Researcher: Which surface does this minibinder cover on the IrrE N-terminal-like domain-containing protein from Lactobacillaceae? Here are the sequences.

Target: MLSAKDFVKENLADHQNVTSLYNAFKDYLNQQTDLKVSEVPLETLNGAKGYFQPRTNEIVIGGDESDNALKLKTLYHEYAHSQLHGLKSAFKDRPRAYQETQAEAVAYVAMQNIGVDTSNYSLGYVATWAKDKAVIHSALSEIQQVSNKVIELSDGLTKQLGLQEAQKEPEHDLKKLSAQDLNKSYQSLQQQIQQATSPQQKAQFKNQLNDVHHEISERTQKQLKSFTEQNPGIKQPESELDQSLKR

Starting binder: MTKEEFNKLSEEEKEEIRKDVLIVLKEILKLIIENGGNYIYITLFDFIGKFFLGDDYKDYVIKSFQ

A model of the two together, with the target as the first chain:
């Protein structure tokens, strides 16, 4: 189980803060995009919490949902459908199970980004991706593209609302940061690179991003080595991992 | 599917799903390594692994290379 500091940014996971972000994201979509986001009574949704309608480019959410985290998660989920499975999307013709799994993955990542654990809800049929390597890589690449977009939008809205914890000063020893803090630093640096107006400032942020990326990779590789050392009969995984690491 | 729905499946049905899940998790792990880390892929690896394989999901992935 993760440490207490991994479970929630308490300010962002506060009931009022989650609701504020939900409303801000809904307003952003209605004001800045071609999407139309509306609310209806849950009882009209036949057990669903929301949906995306590709023909009309509409997102519909159960407005009287009492679980505010679930309400926001549902909005992220339907937004993912609008980005991956709308009529203009190159990915709109993927099988339904494939599509639902992607939307669930994006929603989970978006909620983790704001410090809210939604692992107790649902996950789609990941097995639909297992047909071959190309299918798996396409599904993950598509999820990454939309997840990055959702994270960027959510971080921007959180900053506008004053909900984000004060950003740590640069020059910290990366080895002392938690995995959560490293992931947050990565996301923050991506946003700063996008917002930078000076080539020199952008280059500095890119160098910092590379340092954070390297530390995350080293920790991932160390964890994998620890697993293989605890299972000395696993030679095939070590051989594959060693080849991947030489890249 | 919900975790409850997964838990209600027969052990044979669960194991068929786990075979496919392991294929996906191995590819996510390769992508993490190839990219020198990736917080979205790491987050998904942990989520998918824990959901279908339980708290020992990393051991399952390691054993699948045997």
């Amino acid at each position: 189980m993760l440490s207490a500091k991994d479970f929630v940014k308490e300010n962002l996971a506060d009931h009022q803060n989650v609701t504020s972000l939900y409303n801000a994201f809904k307003d952003y979509l209605n004001q800045q995009t071609d999407l139309k986001v509306s609310e209806v009574p849950l009882e009209t949704l036949n057990g669903a919490k929301g949906y995306f309608q590709p023909r009309t480019n509409e997102i519909v959410i159960g407005g009287d949902e009492s679980d505010n985290a679930l309400k926001l998660k549902t909005l992220y989920h339907e937004y993912a459908h609008s980005q991956l499975h709308g009529l203009k999307s190159a990915f709109k013709d993927r099988p339904r199970a494939y599509q639902e799994t992607q939307a669930e993955a994006v929603a989970y990542v978006a909620m983790q980004n704001i410090g809210v654990d939604t692992s107790n809800y649902s996950l789609g049929y990941v097995a639909t991706w297992a047909k071959d390597k190309a299918v798996i890589h396409s599904a993950l690449s598509e999820i990454q593209q939309v997840s990055n977009k959702v994270i960027e939008l959510s971080d921007g809205l959180t900053k506008q609302l004053g909900l984000q914890e004060a950003q740590k000063e640069p020059e910290h020893d990366l080895k002392k940061l938690s995995a959560q803090d490293l992931n947050k630093s990565y996301q923050s640096l991506q946003q700063q690179i996008q917002q930078a107006t000076s080539p020199q400032q952008k280059a500095q942020f890119k160098n910092q991003l590379n340092d954070v990326h390297h530390e995350i990779s080293e920790r991932t590789q160390k964890q994998l080595k620890s697993f293989t050392e605890q299972n000395p009969g696993i030679k095939q995984p070590e051989s594959e991992l060693d080849q991947s690491l030489k890249r | 599917m919900t975790k409850e729905e997964f838990n209600k499946l027969s052990e044979e049905e669960k194991e068929e799903i786990r075979k496919d899940v392991l294929i996906v998790l191995k590819e996510i792990l390769k992508l993490i390594i190839e990219n020198g880390g990736n917080y979205i892929y790491i987050t998904l690896f942990d989520f998918i692994g824990k959901f279908f394989l339980g708290d020992d999901y990393k051991d399952y992935v390691i054993k699948s290379f045997q």

Modeller: A largely helical one. The binder's second helix lies along target residues Val126 to Leu140, its third meets Tyr108, Val109, Leu123 and Gln144, and its tail reaches Phe227. These structures and outcomes are model predictions, and experiments might show otherwise. Numbers above 66 belong to the target, and lower ones to the binder unless stated.

Researcher: What happens with phenylalanine in place of Gly37 and valine in place of Thr43?

Modeller: The mutant ranks better and becomes the running best. Phe37 reaches Ala179, Asn183 and Ile216 from a loop position that had no stable contact. Val43 swaps a hydroxyl for a methyl, keeps Tyr108 and trades Gln112 for nonpolar Val109. Both plausibly bury more hydrophobic surface, though the binder also shifts.

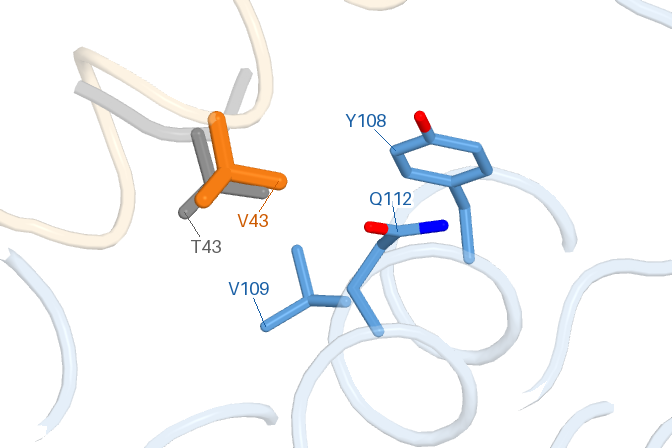
Valine in place of Thr43 near Tyr108, Val109 and Gln112, with the old side chain gray, the new one orange and target residues blue. Throughout, dashed lines are the polar contacts of just the one model drawn; the description keeps to bonds found in a majority of the models.

Researcher: Next, proline in place of Ile23, phenylalanine in place of Leu29, proline in place of Gly36 and tryptophan in place of Phe47?

Modeller: This is predicted to be beneficial, and all four carry forward into the running best. Trp47 retains Tyr108 and Leu123, leaves Tyr121 and spreads its larger ring onto Glu104, Ala105 and Ser119. Phe29 meets Phe227, as leucine did, while the prolines only graze the target. Tryptophan's coverage may help, but its share isn't isolated.

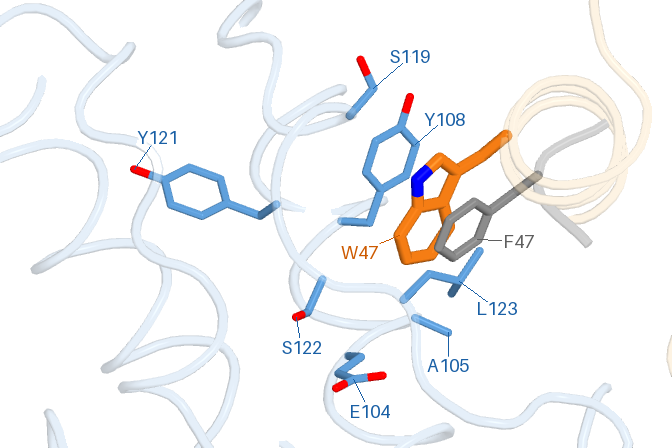
Tryptophan in place of Phe47, with Glu104, Ala105, Tyr108, Ser119 and Leu123.

Researcher: And serine in place of Thr2 with histidine in place of Leu31?

Modeller: The calculation disfavors the pair, so neither is kept. Contact loosens between position 2 and Ser122, and between position 31 and His137. Nearby Glu27 also loses its hydrogen bond to His137, which may contribute.

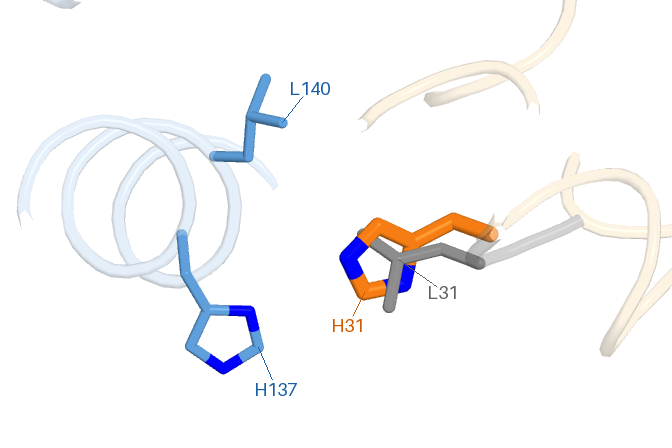
Histidine in place of Leu31, beside His137 and Leu140.

Researcher: What about glycine in place of both Pro36 and Phe37, valine in place of Ile40 and asparagine in place of Asp56?

Modeller: Together they are predicted to be neutral, and the running best stays. Position 37 gives up Tyr186, His213 and Ile216, and shorter Val40 loses Asn148 and Ile151. Positions 36 and 56 contribute little contact either way. The binder shifts, bringing Ile32 against His213, which may compensate.

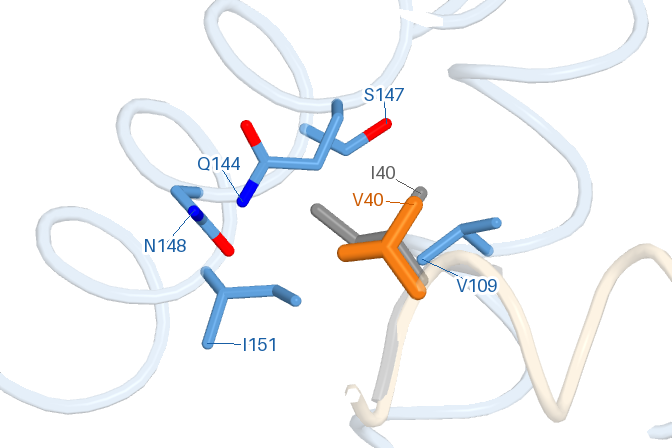
Valine in place of Ile40 near Val109, Gln144 and Ile151, with the old binder laid onto the new pose.

Researcher: How does methionine in place of Thr2 fare with valine in place of Ile28?

Modeller: It ranks worse. Met2 moves from Ser122 to Asn120 and Tyr121, while Val28 still meets Leu140. Leu123 loses its backbone hydrogen bond with Met1 and its packing with Phe51 and Phe52. New backbone bonds nearby apparently don't make up for that.

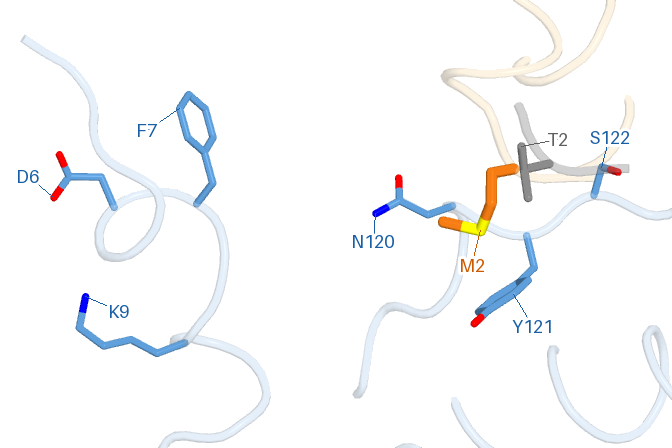
Methionine in place of Thr2, near Asn120, Tyr121 and Ser122.

Researcher: Take glycine in place of Glu27, valine in place of Ile33, serine in place of Val43 and tryptophan in place of Phe65.

Modeller: That combination is predicted to be deleterious. Gly27 has no side chain to bond with His137 or lie against Lys133, and small, polar Ser43 loses Val109 and Gln112. These look likelier causes than Val33, which keeps Leu224, or Trp65, which keeps Phe227 and adds Asn231.

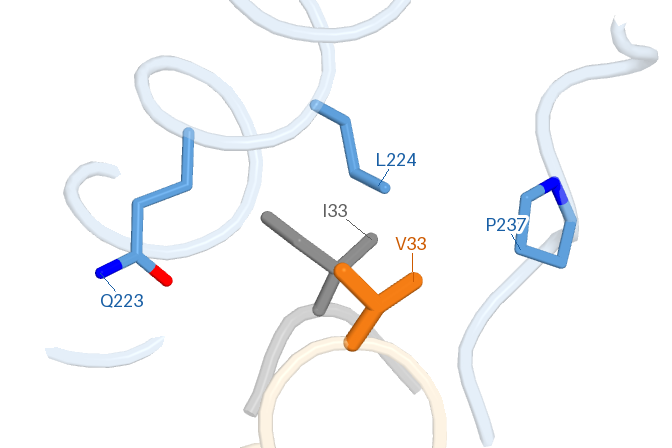
Valine in place of Ile33, with Gln223, Leu224 and Pro237.

Researcher: Phenylalanine in place of Met1 and valine in place of Phe29?

Modeller: This mutant is disfavored. Phe1 preserves the hydrogen bond with Leu123, which needs only backbone atoms. Val29 loses the aromatic contact with Phe227, a possible cause, although packing also slips at Phe37 and Leu44.

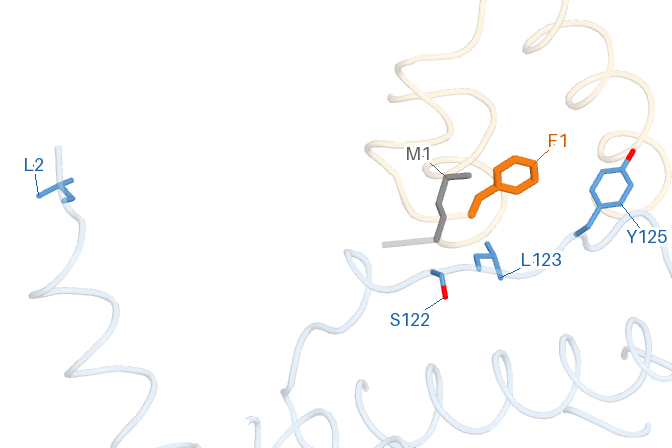
Phenylalanine in place of Met1, near Ser122, Leu123 and Tyr125.

Researcher: Suppose glycine goes in place of both Pro36 and Phe37, threonine in place of Val43 and leucine in place of Ile62.

Modeller: The result ranks worse. The glycines lose their hold on the target, the binder shifts, and position 62 remains unengaged. Thr43 keeps valine's neighbors but brings a hydroxyl to Tyr108 and Val109. Since both glycines appeared in a neutral mutant, that polarity is a suspect.

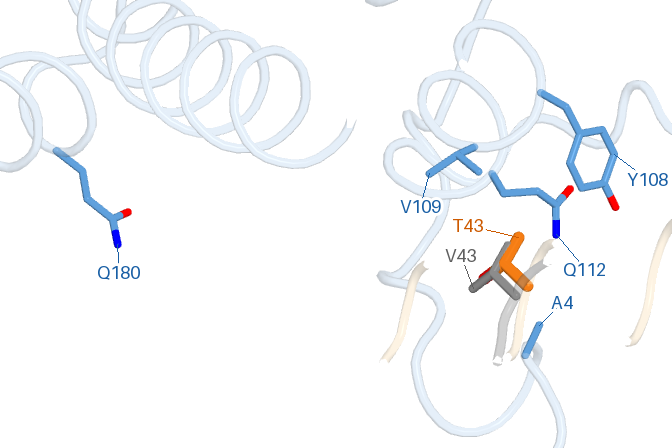
Threonine in place of Val43, with Tyr108, Val109 and Gln112.

Researcher: What about just glycine in place of Phe37 and valine in place of Ile40?

Modeller: They are predicted to be tolerated, without displacing the running best. Gly37 exchanges the ring's packing for a backbone hydrogen bond to Asn183. Val40 loses Asn148 and Ile151 but holds Val109, Gln144 and Ser147. Phe37 therefore seems dispensable in this setting.

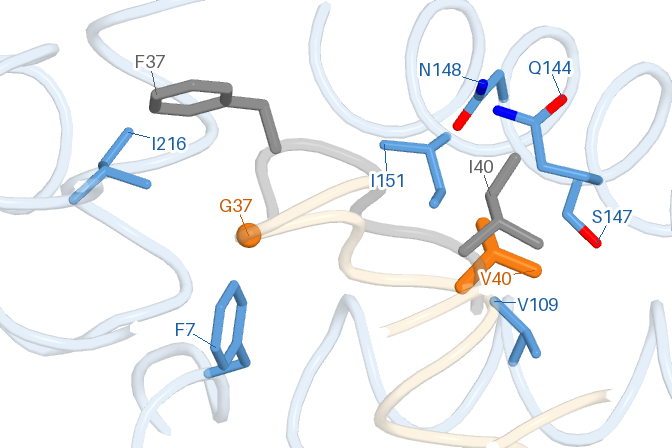
Valine in place of Ile40 and glycine in place of Phe37, with Val109, Gln144, Ile151 and Ile216.

Researcher: And glycine in place of Pro36 with phenylalanine in place of Trp47?

Modeller: The prediction is that this is damaging. The smaller ring at 47 loses Glu104 and Ala105, while position 36 gives up only a glancing contact with Ile216. Gly36 has appeared in a neutral mutant, so losing tryptophan is the likelier cause.

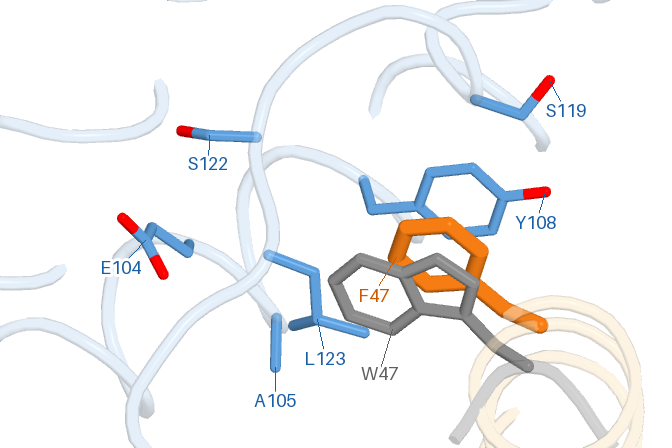
Phenylalanine in place of Trp47, with Glu104, Ala105, Tyr108 and Leu123.

Researcher: Now glutamine in place of Pro23, isoleucine in place of Phe29, valine in place of Ile62 and lysine in place of Gln66?

Modeller: This ranks far worse, and the contacts don't explain why. Ile29 keeps Phe227 and adds Leu224, Val62 gains Phe227, and positions 23 and 66 lose only faint contacts.

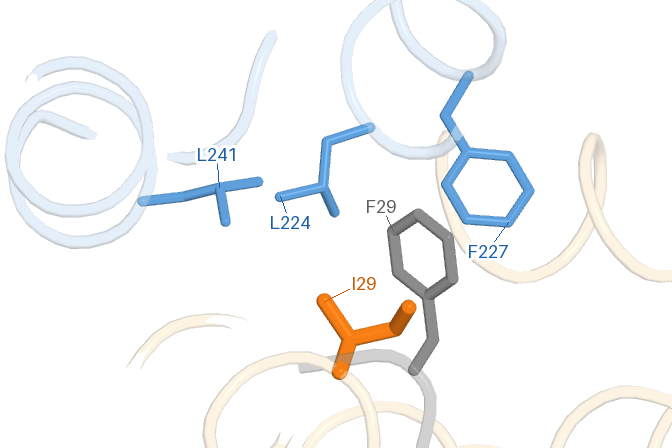
Isoleucine in place of Phe29, near Leu224, Phe227 and Leu241.

Researcher: What comes of threonine in place of Tyr39 and histidine in place of Ile40?

Modeller: The pair is disfavored by the calculation. Thr39 forms a hydrogen bond to Gln187 and His40 to Asn148, but both leave Ile151, and position 40 also loses Val109 and Ser147. The polar bonds probably fail to repay the lost hydrophobic packing.

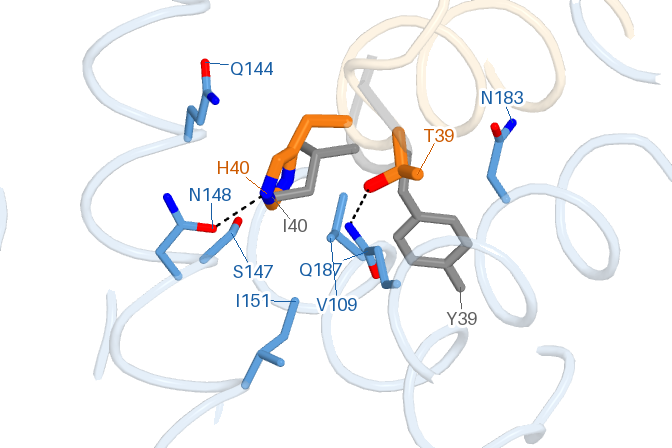
Histidine in place of Ile40 and threonine in place of Tyr39, with Val109, Asn148, Ile151 and Gln187.

Researcher: Consider lysine in place of Val24, aspartate in place of Glu27, phenylalanine in place of Ile28 and tryptophan in place of Phe52.

Modeller: These are predicted to be strongly deleterious. Val24 sat among Val126, Trp129, Ala130 and Ile136, a nonpolar pocket that presumably resists a charge; Lys24 meets only Ala127. Shorter Asp27 loses glutamate's contacts, including the His137 bond. Phe28 keeps Leu140, Trp52 moves from Leu123 to Val126, and the whole binder shifts, so blame is hard to assign.

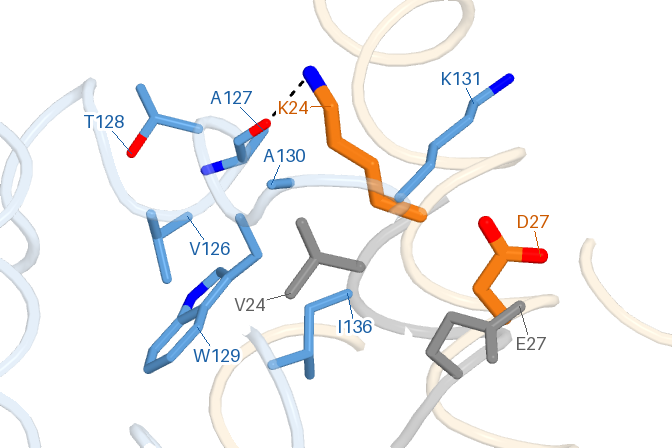
Lysine in place of Val24 and aspartate in place of Glu27, with Val126, Ala127, Trp129, Ala130 and Ile136.

Researcher: How about leucine in place of Ile33, alanine in place of Leu44, leucine in place of Ile62 and tyrosine in place of Phe65?

Modeller: The calculation strongly disfavors them. Ala44 cannot reach Ala105 and Val109 as leucine did, and neighboring Ile40 loses packing too, suggesting a hollowed interface. Leu33 trades Leu224 for Pro237, and Tyr65 only brushes Phe227, which Leu62 now meets.

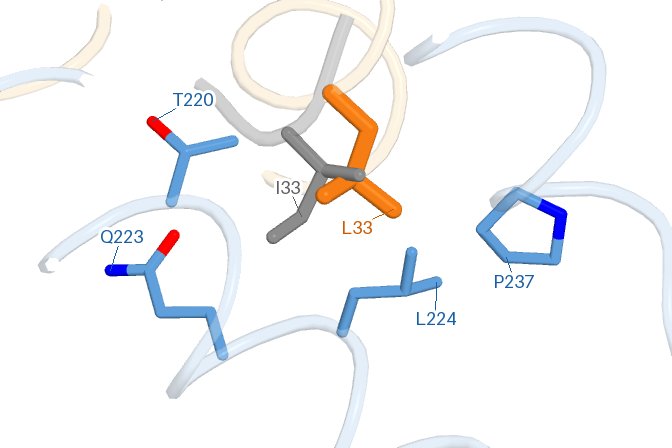
Leucine in place of Ile33, near Leu224 and Pro237.

Researcher: Proline in place of Asp20, alanine in place of Leu31, phenylalanine in place of Tyr39 and methionine in place of Ile40?

Modeller: The mutant ranks about the same and isn't kept. Pro20 exchanges a hydrogen bond to Tyr125 for contact with Ala127, and Ala31 leaves His137. Phe39 keeps Ile151 and adds Val109, Gln112, Asn113 and the target's Phe7, while Met40 still covers Val109. Gains and losses may cancel.

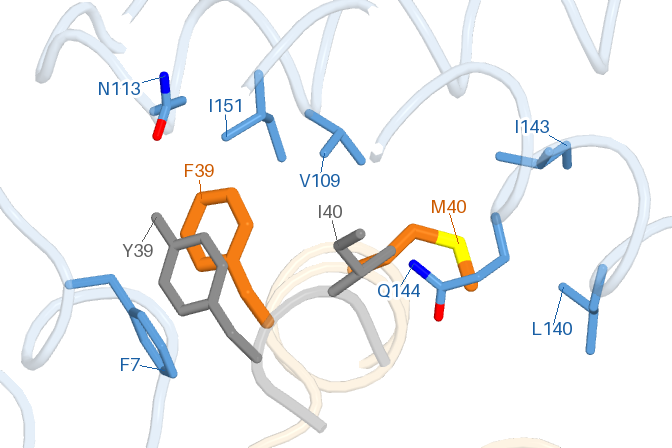
Phenylalanine in place of Tyr39 and methionine in place of Ile40, with the target's Phe7, Val109, Ile143 and Ile151.

Researcher: And proline in place of Phe29 with leucine in place of Ile62?

Modeller: They are predicted to be neutral, leaving the running best unchanged. Pro29 still meets Phe227, and position 62, previously unengaged, reaches Ser226, Phe227 and Gln230. An aromatic ring at 29 appears optional here.

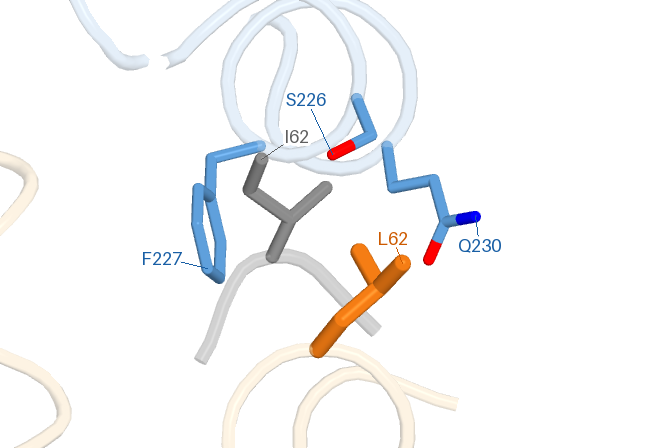
Leucine in place of Ile62, with Ser226, Phe227 and Gln230.

Researcher: Which design comes out best overall?

Modeller: The second mutant, carrying Pro23, Phe29, Pro36, Phe37, Val43 and Trp47. It ranks better than the start, and its interface is confidently predicted.

Its sequence: MTKEEFNKLSEEEKEEIRKDVLPVLKEIFKLIIENPFNYIYIVLFDWIGKFFLGDDYKDYVIKSFQ

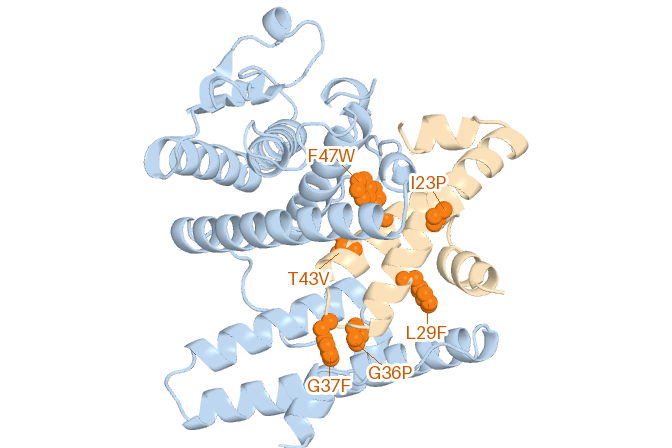
The final complex, with the target pale blue, the binder pale orange and side chains that differ from the start as orange spheres.

Researcher: So what does this target want from a binder?

Modeller: The predictions favor a hydrophobic third helix: tryptophan at 47 across Ala105, Tyr108 and Leu123, valine at 43 and leucine at 44 against Val109, an aromatic at 39 beside Ile151, and isoleucine, valine or methionine at 40. On the second helix, they favor nonpolar Val24 in the Trp129 pocket and a glutamate at 27 long enough to reach His137. Contact with Leu123 through the backbone of Met1 and the rings of Phe51 and Phe52 also seems worth keeping.

Phe37 and the hydrogen bond from Tyr41 to Gln144 appear less critical, as neutral mutants lose them. Because the mutations come in groups, all these assignments are inferences. The predictions argue against a charge at 24, polar side chains at 39, 40 or 43, and smaller ones at 27, 44 or 47.